Side-chain changes in a minibinder against cytochrome c

The target is cytochrome c from Pseudomonadota.

Target sequence: MISLKPYLRAAPLLIGACLMLAGCGPKADTHPGQPVTKRRALLQETLRTFEPMGIMVRGKTPYVAAKFLTLADKLQSLSTQPWPYFPPGSTYAPSRAKPAVWQQAAQFKQAQDTYIKAVSGLAASAKTGNLDAIRPAYMHVSDSCAACHKTFRGPSVL

Starting binder sequence: SLSVEGITDDGVKYKFTVEKFDPEKKSVEVKLELEFEGETYEFEAEVEANQQVTAEGGEFRVIFVLMENKDGSYDAEPYIYNLNKDAD

A model of the two together, with the target as the first chain:
């Protein structure tokens, strides 16, 4: 007899959102260059890339070196792309960027560089195939996300 | 079928159900029902042991896993993400 034990782990991050009842499909972004839409799409793809890696790191599925390396390389490619889409005045809904992004521009740049460096370290560790090296590198990336969000990301506005 | 319910720290009500377990395939058929701020979401998948299966609906992304334990038991588990919380 096989015992199936339902085990629900709510990810402690990334749960909850204000859902506005809108019409079918996403609302068009009419602002010049669509900076909020573009950075949100890039950051959402970053999440889609990062979270499957975390499932392997936490031992919830087997570590597969080739798959992990592919994800790590994609994460590194994404890591530099969102930052040009933060021009002054790009605070319109559904943006969660706090005024500190522009008021503390040097600190925001430092947070970006810390994140990019952490992702580069994770990609380097992924090339080794050594999960003992990968785990702390993954957690360093996760910590850099949280550190940036503490100062620069406000609550959901939708 | 076996079900578990709860509420996440962000206020997402969930009901996770294992609808079918196929021990020869080492797979489960699962359903996840979410309720958040008056809206409901439903995700269904077939998950094989040691695989990740993803689904998206509205602003939610879910990763289903089926973990085979050393004692021969299985743990089915959903990971729930809100894509809008990571924008900006």

Every structure and binding outcome described here comes from computation, and none from experiment.

1. Consider L2E, Y74F and N82S together. Relative to the starting design, our first reference, predicted affinity is essentially unchanged. Binder Glu2 now touches target Ile2, and binder Phe74 makes a main-chain hydrogen bond with target Leu4, whereas neither old residue had a steady contact. Binder position 82 still only grazes target Leu47. Contacts lost elsewhere may offset the additions, and the changes are not kept.

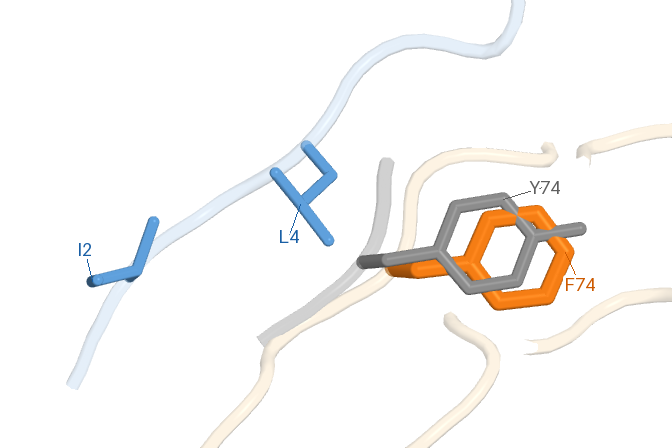
Y74F near target Ile2 and Leu4, with the old side chain gray, the new one orange and target residues blue, as in all close-ups. Each close-up shows one of several predicted models, with close polar atoms joined by dashes; the description keeps to bonds found in a majority of the models.

2. The predicted effect of P78V is a loss in affinity. Unlike proline, valine has a backbone NH, and binder Val78 gains a main-chain hydrogen bond with target Tyr7. However, the binder shifts, its Ile63 leaving target Pro52 and its Asp86 leaving target Leu47. The new bond apparently does not pay for that packing, so the reference stands.

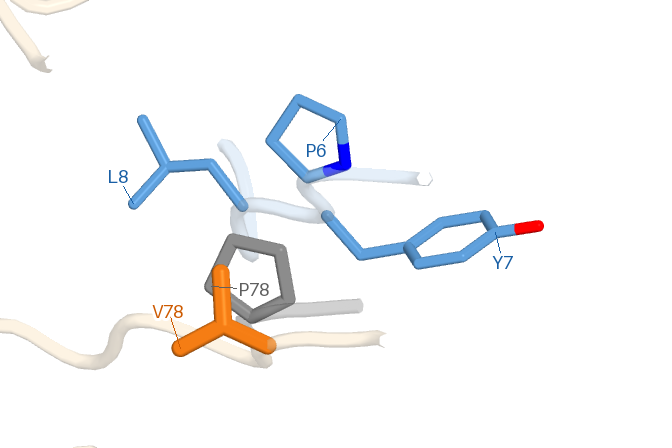
P78V beside target Pro6, Tyr7 and Leu8.

3. If the binder takes on D10E, K85V and D88R, its engagement with the target is expected to be enhanced. Binder Asp88 formed a salt bridge with target Arg39; Arg88 instead lies against target Cys145 and His149. Binder Val85 retains the backbone hydrogen bonds to target Arg96 and Arg153, and position 10 stays out of contact. The rearranged tail may explain the gain, though no change is isolated. This variant becomes the reference.

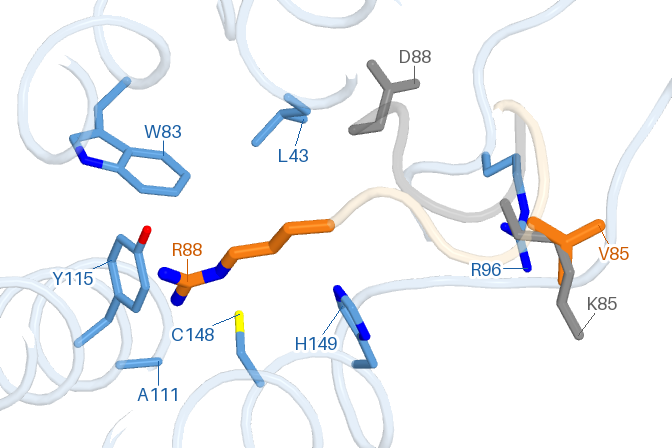
D88R and K85V, with the old binder laid onto the new pose, among target residues including Leu43, Arg96 and His149.

4. The combination of L2I, F21N and L83F appears, in the model, to impair binding severely. Binder Phe21 rested on target Leu4, Lys5 and Pro6, contacts that the small, polar Asn21 does not make. Binder Phe83 still meets target Gln44 and Arg48 but lacks the backbone hydrogen bond from Leu83 to the glutamine. Binder position 2 trades target Ile2 for Leu4. The binder docks differently, and the variant is dropped.

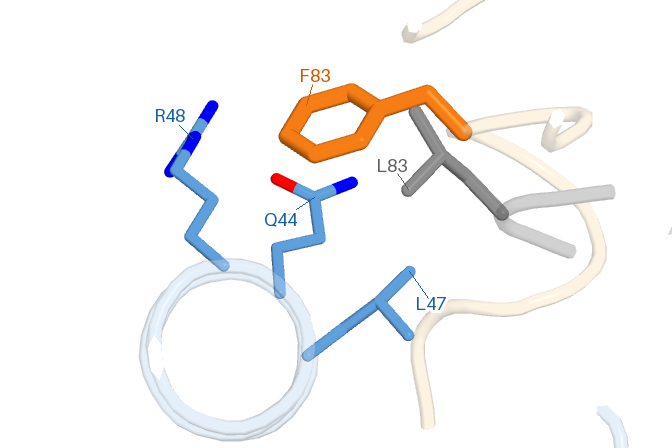
L83F beside target Gln44, Leu47 and Arg48.

5. With L2I, F21L and N82E in place, the target is predicted to be engaged far worse than by the reference. Binder Glu82 gains a salt bridge to target Arg96 and a hydrogen bond to target Ser156, but binder positions 2 and 21 lose their hold on the target's N-terminus. Both this variant and the previous one carry L2I and remove the Phe21 ring, so either may be costly. Nothing is kept.

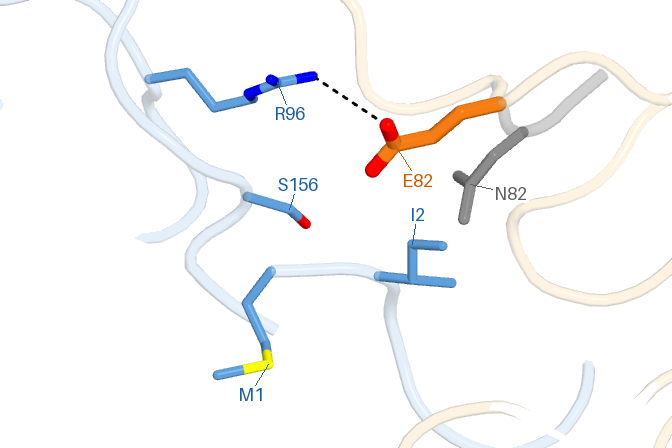
N82E with target Met1, Ile2, Arg96 and Ser156.

6. Consider R61F. Relative to the reference, predicted affinity is raised. Binder Arg61 formed a salt bridge with target Glu51, but also held its positive charge close to target Arg48. Phe61 packs against target Leu47 and Arg48. A neutral ring probably suits this helical surface because it covers the leucine and the arginine's hydrocarbon stem without repulsion. This variant is the new reference.

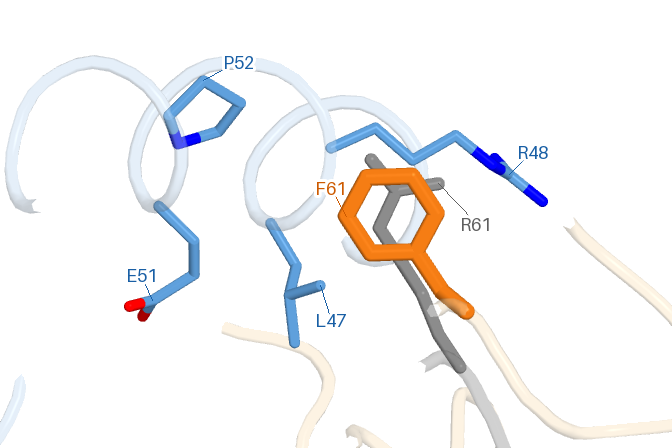
R61F with target Leu47, Arg48, Glu51 and Pro52.

7. Taken together, Q51K, Y79F and V85K probably bring a gain in affinity, according to the prediction. The restored binder Lys85 keeps the backbone bond to target Arg96 and adds hydrogen bonds to target Ser156 and the Leu158 backbone, which valine's side chain cannot make. Binder Phe79 stays on target Ile55 and Lys60 while leaving Tyr7, and binder Lys51 remains peripheral. Binder Met67 also settles onto target Thr61 and Pro62. The credit cannot be divided, and all three changes enter the reference.

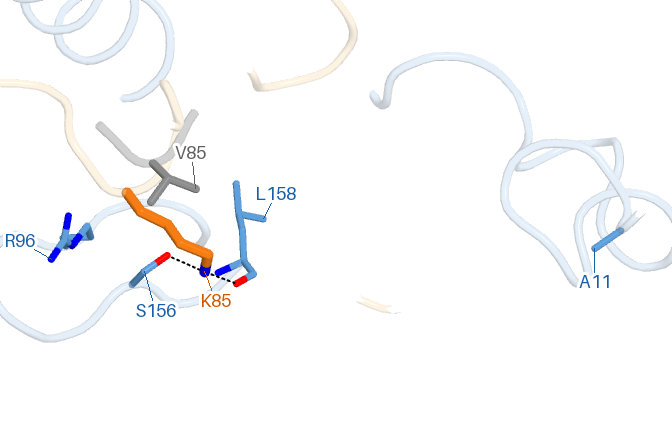
V85K near target Arg96, Ser156 and Leu158.

8. If the binder takes on F61E, its engagement is expected to be greatly impaired. The model cannot place this variant reliably, so its contacts are unknown. Glutamate might seem a natural partner for target Arg48, but it removes the ring covering target Leu47 and could bring negative charge near target Glu51. The reference retains Phe61.

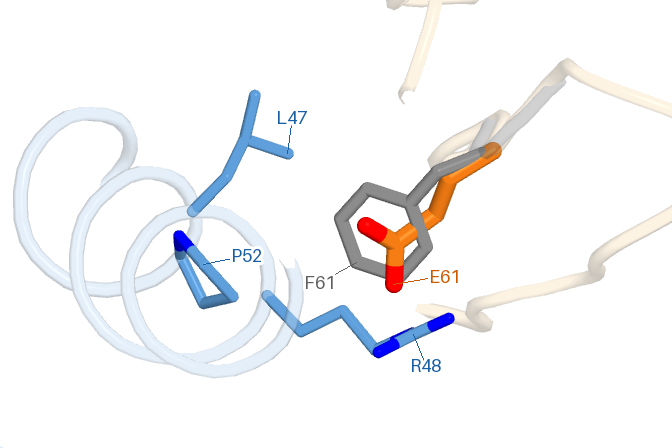
F61E, laid onto the earlier design's pose, with target Leu47, Arg48 and Pro52.

9. The set E44L, L83D and R88L appears to weaken predicted binding. Binder Asp83 gains a salt bridge with target Arg48 but loses the backbone bond to target Gln44. In the reference, binder Arg88 now lies on target Leu47 and Phe50 and pairs with Glu51; Leu88 moves toward target Leu43, Phe86 and Arg153. Binder position 44 makes no steady contact. Binder Phe61 and Tyr81 also leave target Leu47, a plausible cost, and the variant is set aside.

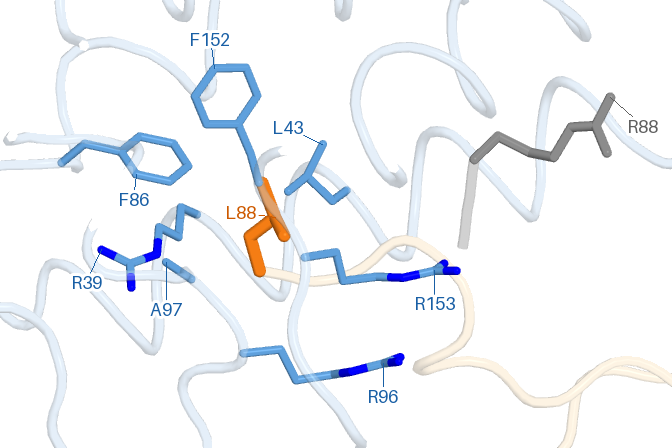
R88L, with the old binder laid onto the new pose, near target Arg39, Leu43, Phe86 and Arg153.

10. With T40I in place, the target is predicted to be engaged about as well as by the reference. Neither threonine nor isoleucine at this binder strand position steadily touches the target, so the added hydrophobicity has no evident partner. The reference is unchanged.

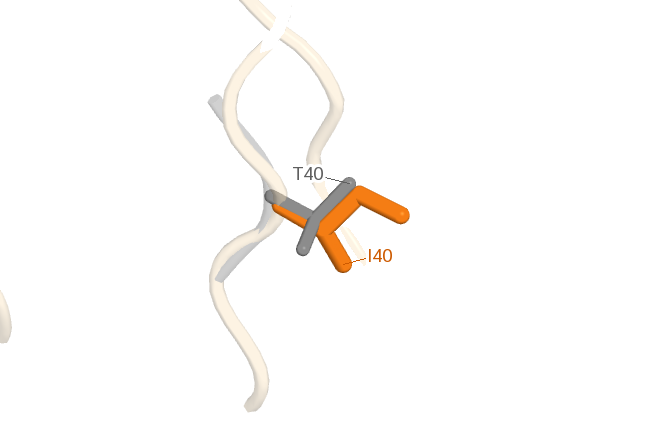
T40I, with the old binder laid onto the new pose and no target residue near enough to draw.

11. Consider E44S, E56G and K85N. Relative to the reference, predicted affinity is lowered. Binder Gly56 forfeits the glutamate's salt bridge and packing with target Arg48, and glycine may also loosen its strand. The shorter binder Asn85 still bonds to target Arg96 and Ser156 but no longer reaches Leu158. Binder position 44 again makes no steady contact. Either loss could matter, and the changes are discarded.

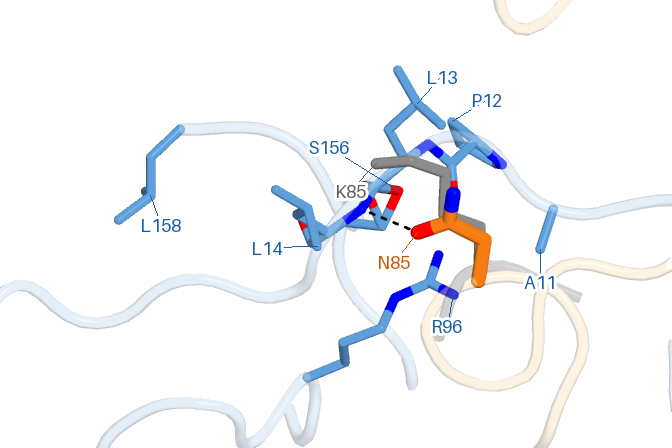
K85N with target residues including Arg96, Ser156 and Leu158.

12. The prediction for T54S is no real difference in affinity. Neither residue at binder position 54 has a steady target contact, so the missing methyl group probably matters little. Nearby, binder Gln52 gains a hydrogen bond to target Thr61 without evident benefit. The reference stays.

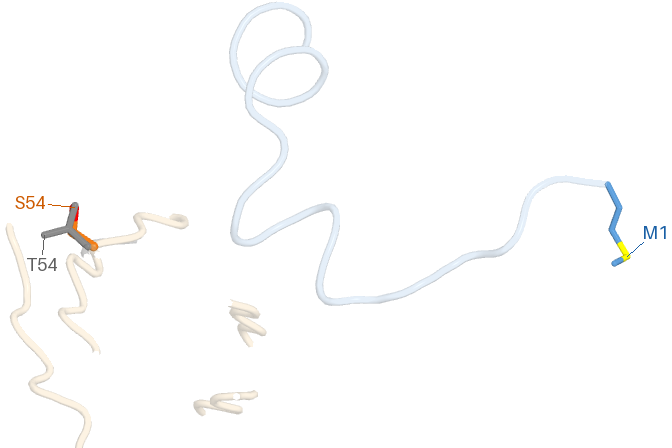
T54S near target Met1.

13. If the binder takes on N50Y, I63F and D86H, its engagement is expected to be greatly impaired. In the reference, binder Asn50 touches target Pro62, binder Ile63 fits against target Glu51, Pro52 and Ile55, and binder Asp86 only brushes target Leu47. Larger rings might crowd these sites, but no dependable arrangement emerges to show it. The variant is dropped.

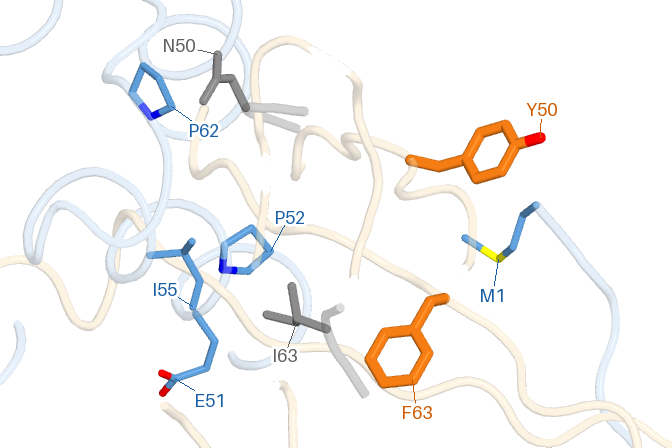
I63F and N50Y, laid onto the earlier design's pose, near target Glu51, Pro52, Ile55 and Pro62.

14. T54M appears to have little effect on modelled binding. The longer binder Met54 reaches target Pro52, which threonine did not, and binder Val65 gains packing on target Ile55. Together with variant 12, this suggests a tolerant position where extra contact earns little. The change is not carried forward.

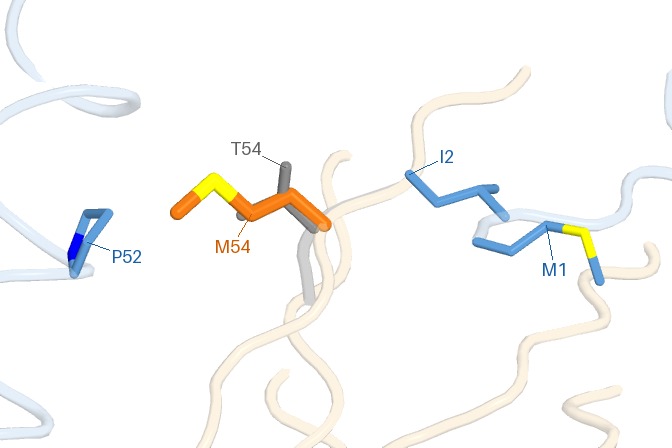
T54M with target Met1, Ile2 and Pro52.

15. With Q52I, A55I and A87G in place, the target is predicted to be engaged worse than by the reference. Binder Gln52 hydrogen-bonded to the backbone of target Pro52 and packed on Pro52, Ile55 and Thr61; the nonpolar Ile52 retains only Thr61. Binder Gly87 loses alanine's packing on target Leu43 and Gln44 and its backbone bond to Arg153. Binder position 55 stays out of contact. Both losses are plausible causes, and the reference stands.

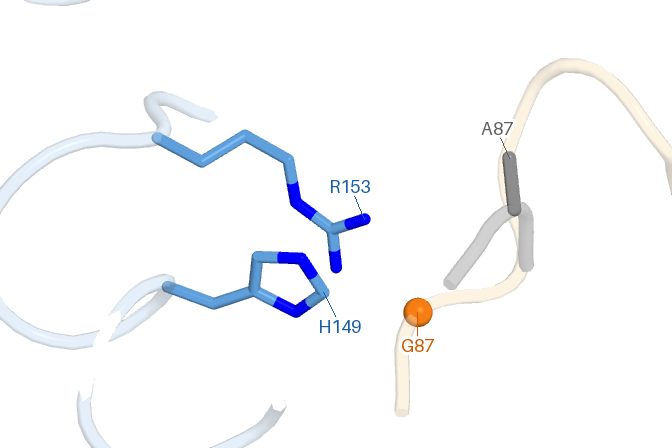
A87G, with the old binder laid onto the new pose, near target His149 and Arg153.

16. Consider E42R, F43A and F61Y. Relative to the reference, predicted affinity falls. Binder Tyr61 preserves the packing on target Leu47 and Arg48 and adds a hydrogen bond to the Arg48 backbone. Binder Arg42 newly meets target Lys5 and Tyr7, and binder Ala43 meets target Leu4. These added contacts do not explain the decline; removing Phe43 might weaken the binder's own fold. The changes are not kept.

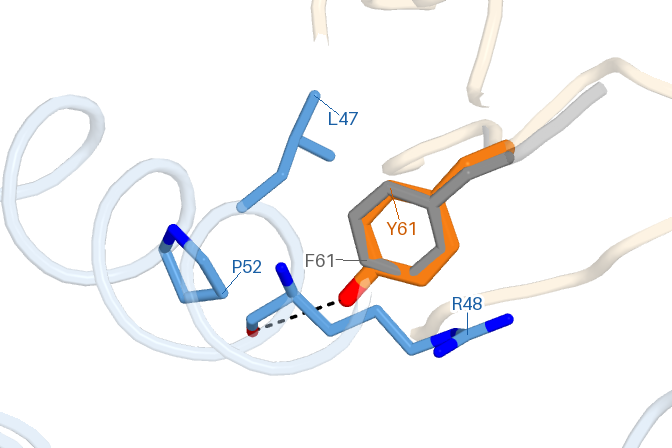
F61Y beside target Leu47, Arg48 and Pro52.

17. Q52H, L83E and R88Q together probably cause a large loss in affinity, by the model's estimate. Binder His52 only skims target Pro52 and Thr61, without glutamine's hydrogen bond. Binder Glu83 pairs with target Arg48 but gives up the backbone bond to Gln44. Binder Gln88 abandons target Leu47, Phe50 and Glu51 for Arg40 and Arg96. As in variant 9, an acid at binder position 83 does not appear to offset the accompanying losses. The variant is set aside.

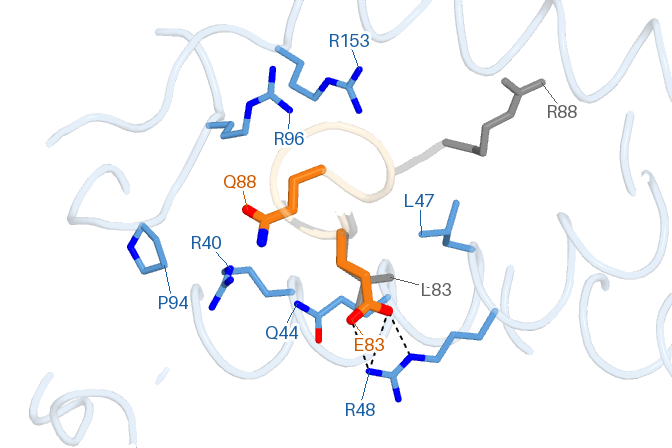
R88Q and L83E, with the old binder laid onto the new pose, near target Arg40, Gln44, Leu47, Arg48 and Arg96.

18. If the binder takes on E42D, E44Q and I63F, its engagement is expected to be greatly impaired. Binder Asp42 and Gln44 only graze the target's N-terminal stretch. Binder Phe63 touches the same target residues as isoleucine, Glu51, Pro52 and Ile55, but binder Gln52 loses its hydrogen bond and packing with target Pro52. The bulkier ring may push this neighbor away. Variant 13 also points to I63F, although neither tests it alone. The reference stands.

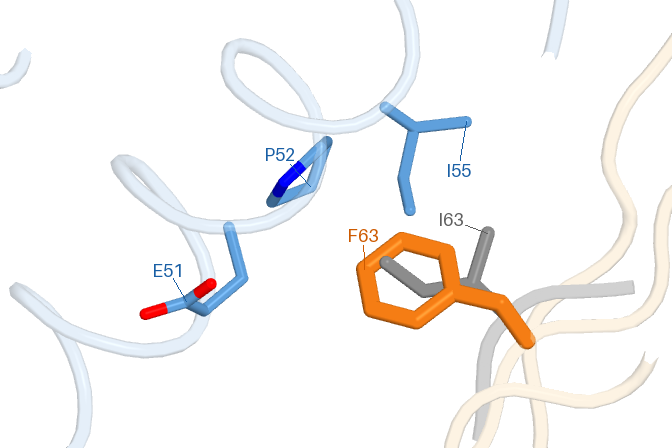
I63F against target Glu51, Pro52 and Ile55.

The best design overall is variant 7, which has a confidently modelled interface and is predicted to bind far better than the starting design. It carries D10E, Q51K, R61F, Y79F and D88R, with position 85 returned to lysine.

Final binder sequence: SLSVEGITDEGVKYKFTVEKFDPEKKSVEVKLELEFEGETYEFEAEVEANKQVTAEGGEFFVIFVLMENKDGSYDAEPFIYNLNKDAR

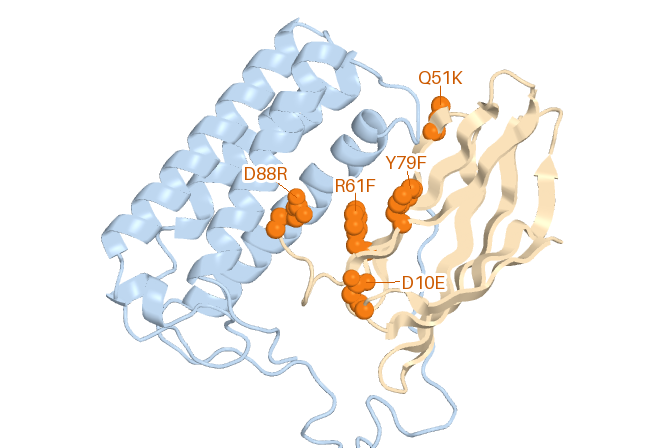
The final complex, with the target pale blue, the binder pale orange and side chains that differ from the start as orange spheres.

The predictions favor a binder that covers the target's helical surface from Gln44 to Ile55 with well-fitted nonpolar side chains. The clearest evidence is at binder position 61, where phenylalanine on target Leu47 and Arg48 outperforms both arginine and glutamate. Grouped changes suggest keeping a compact isoleucine at binder position 63 against target Pro52 and Ile55, leucine at 83 against target Gln44 and Arg48, and alanine at 87 against target Leu43. Binder Phe79 adds packing on target Ile55.

Around this packing, the favored polar side chains have specific partners: binder Gln52 with the target Pro52 backbone, binder Glu56 with target Arg48, binder Glu77 with target Lys60, binder Tyr81 and Arg88 with target Glu51, and binder Lys85 with target Ser156 and Leu158. Binder positions 40 and 54 tolerate the changes tried. The predictions argue against charge at binder position 61 and, less directly, against a ring at 63, acids at 83, glycine at 56 or 87, proline's replacement at 78, and losing Phe21 or Gln52.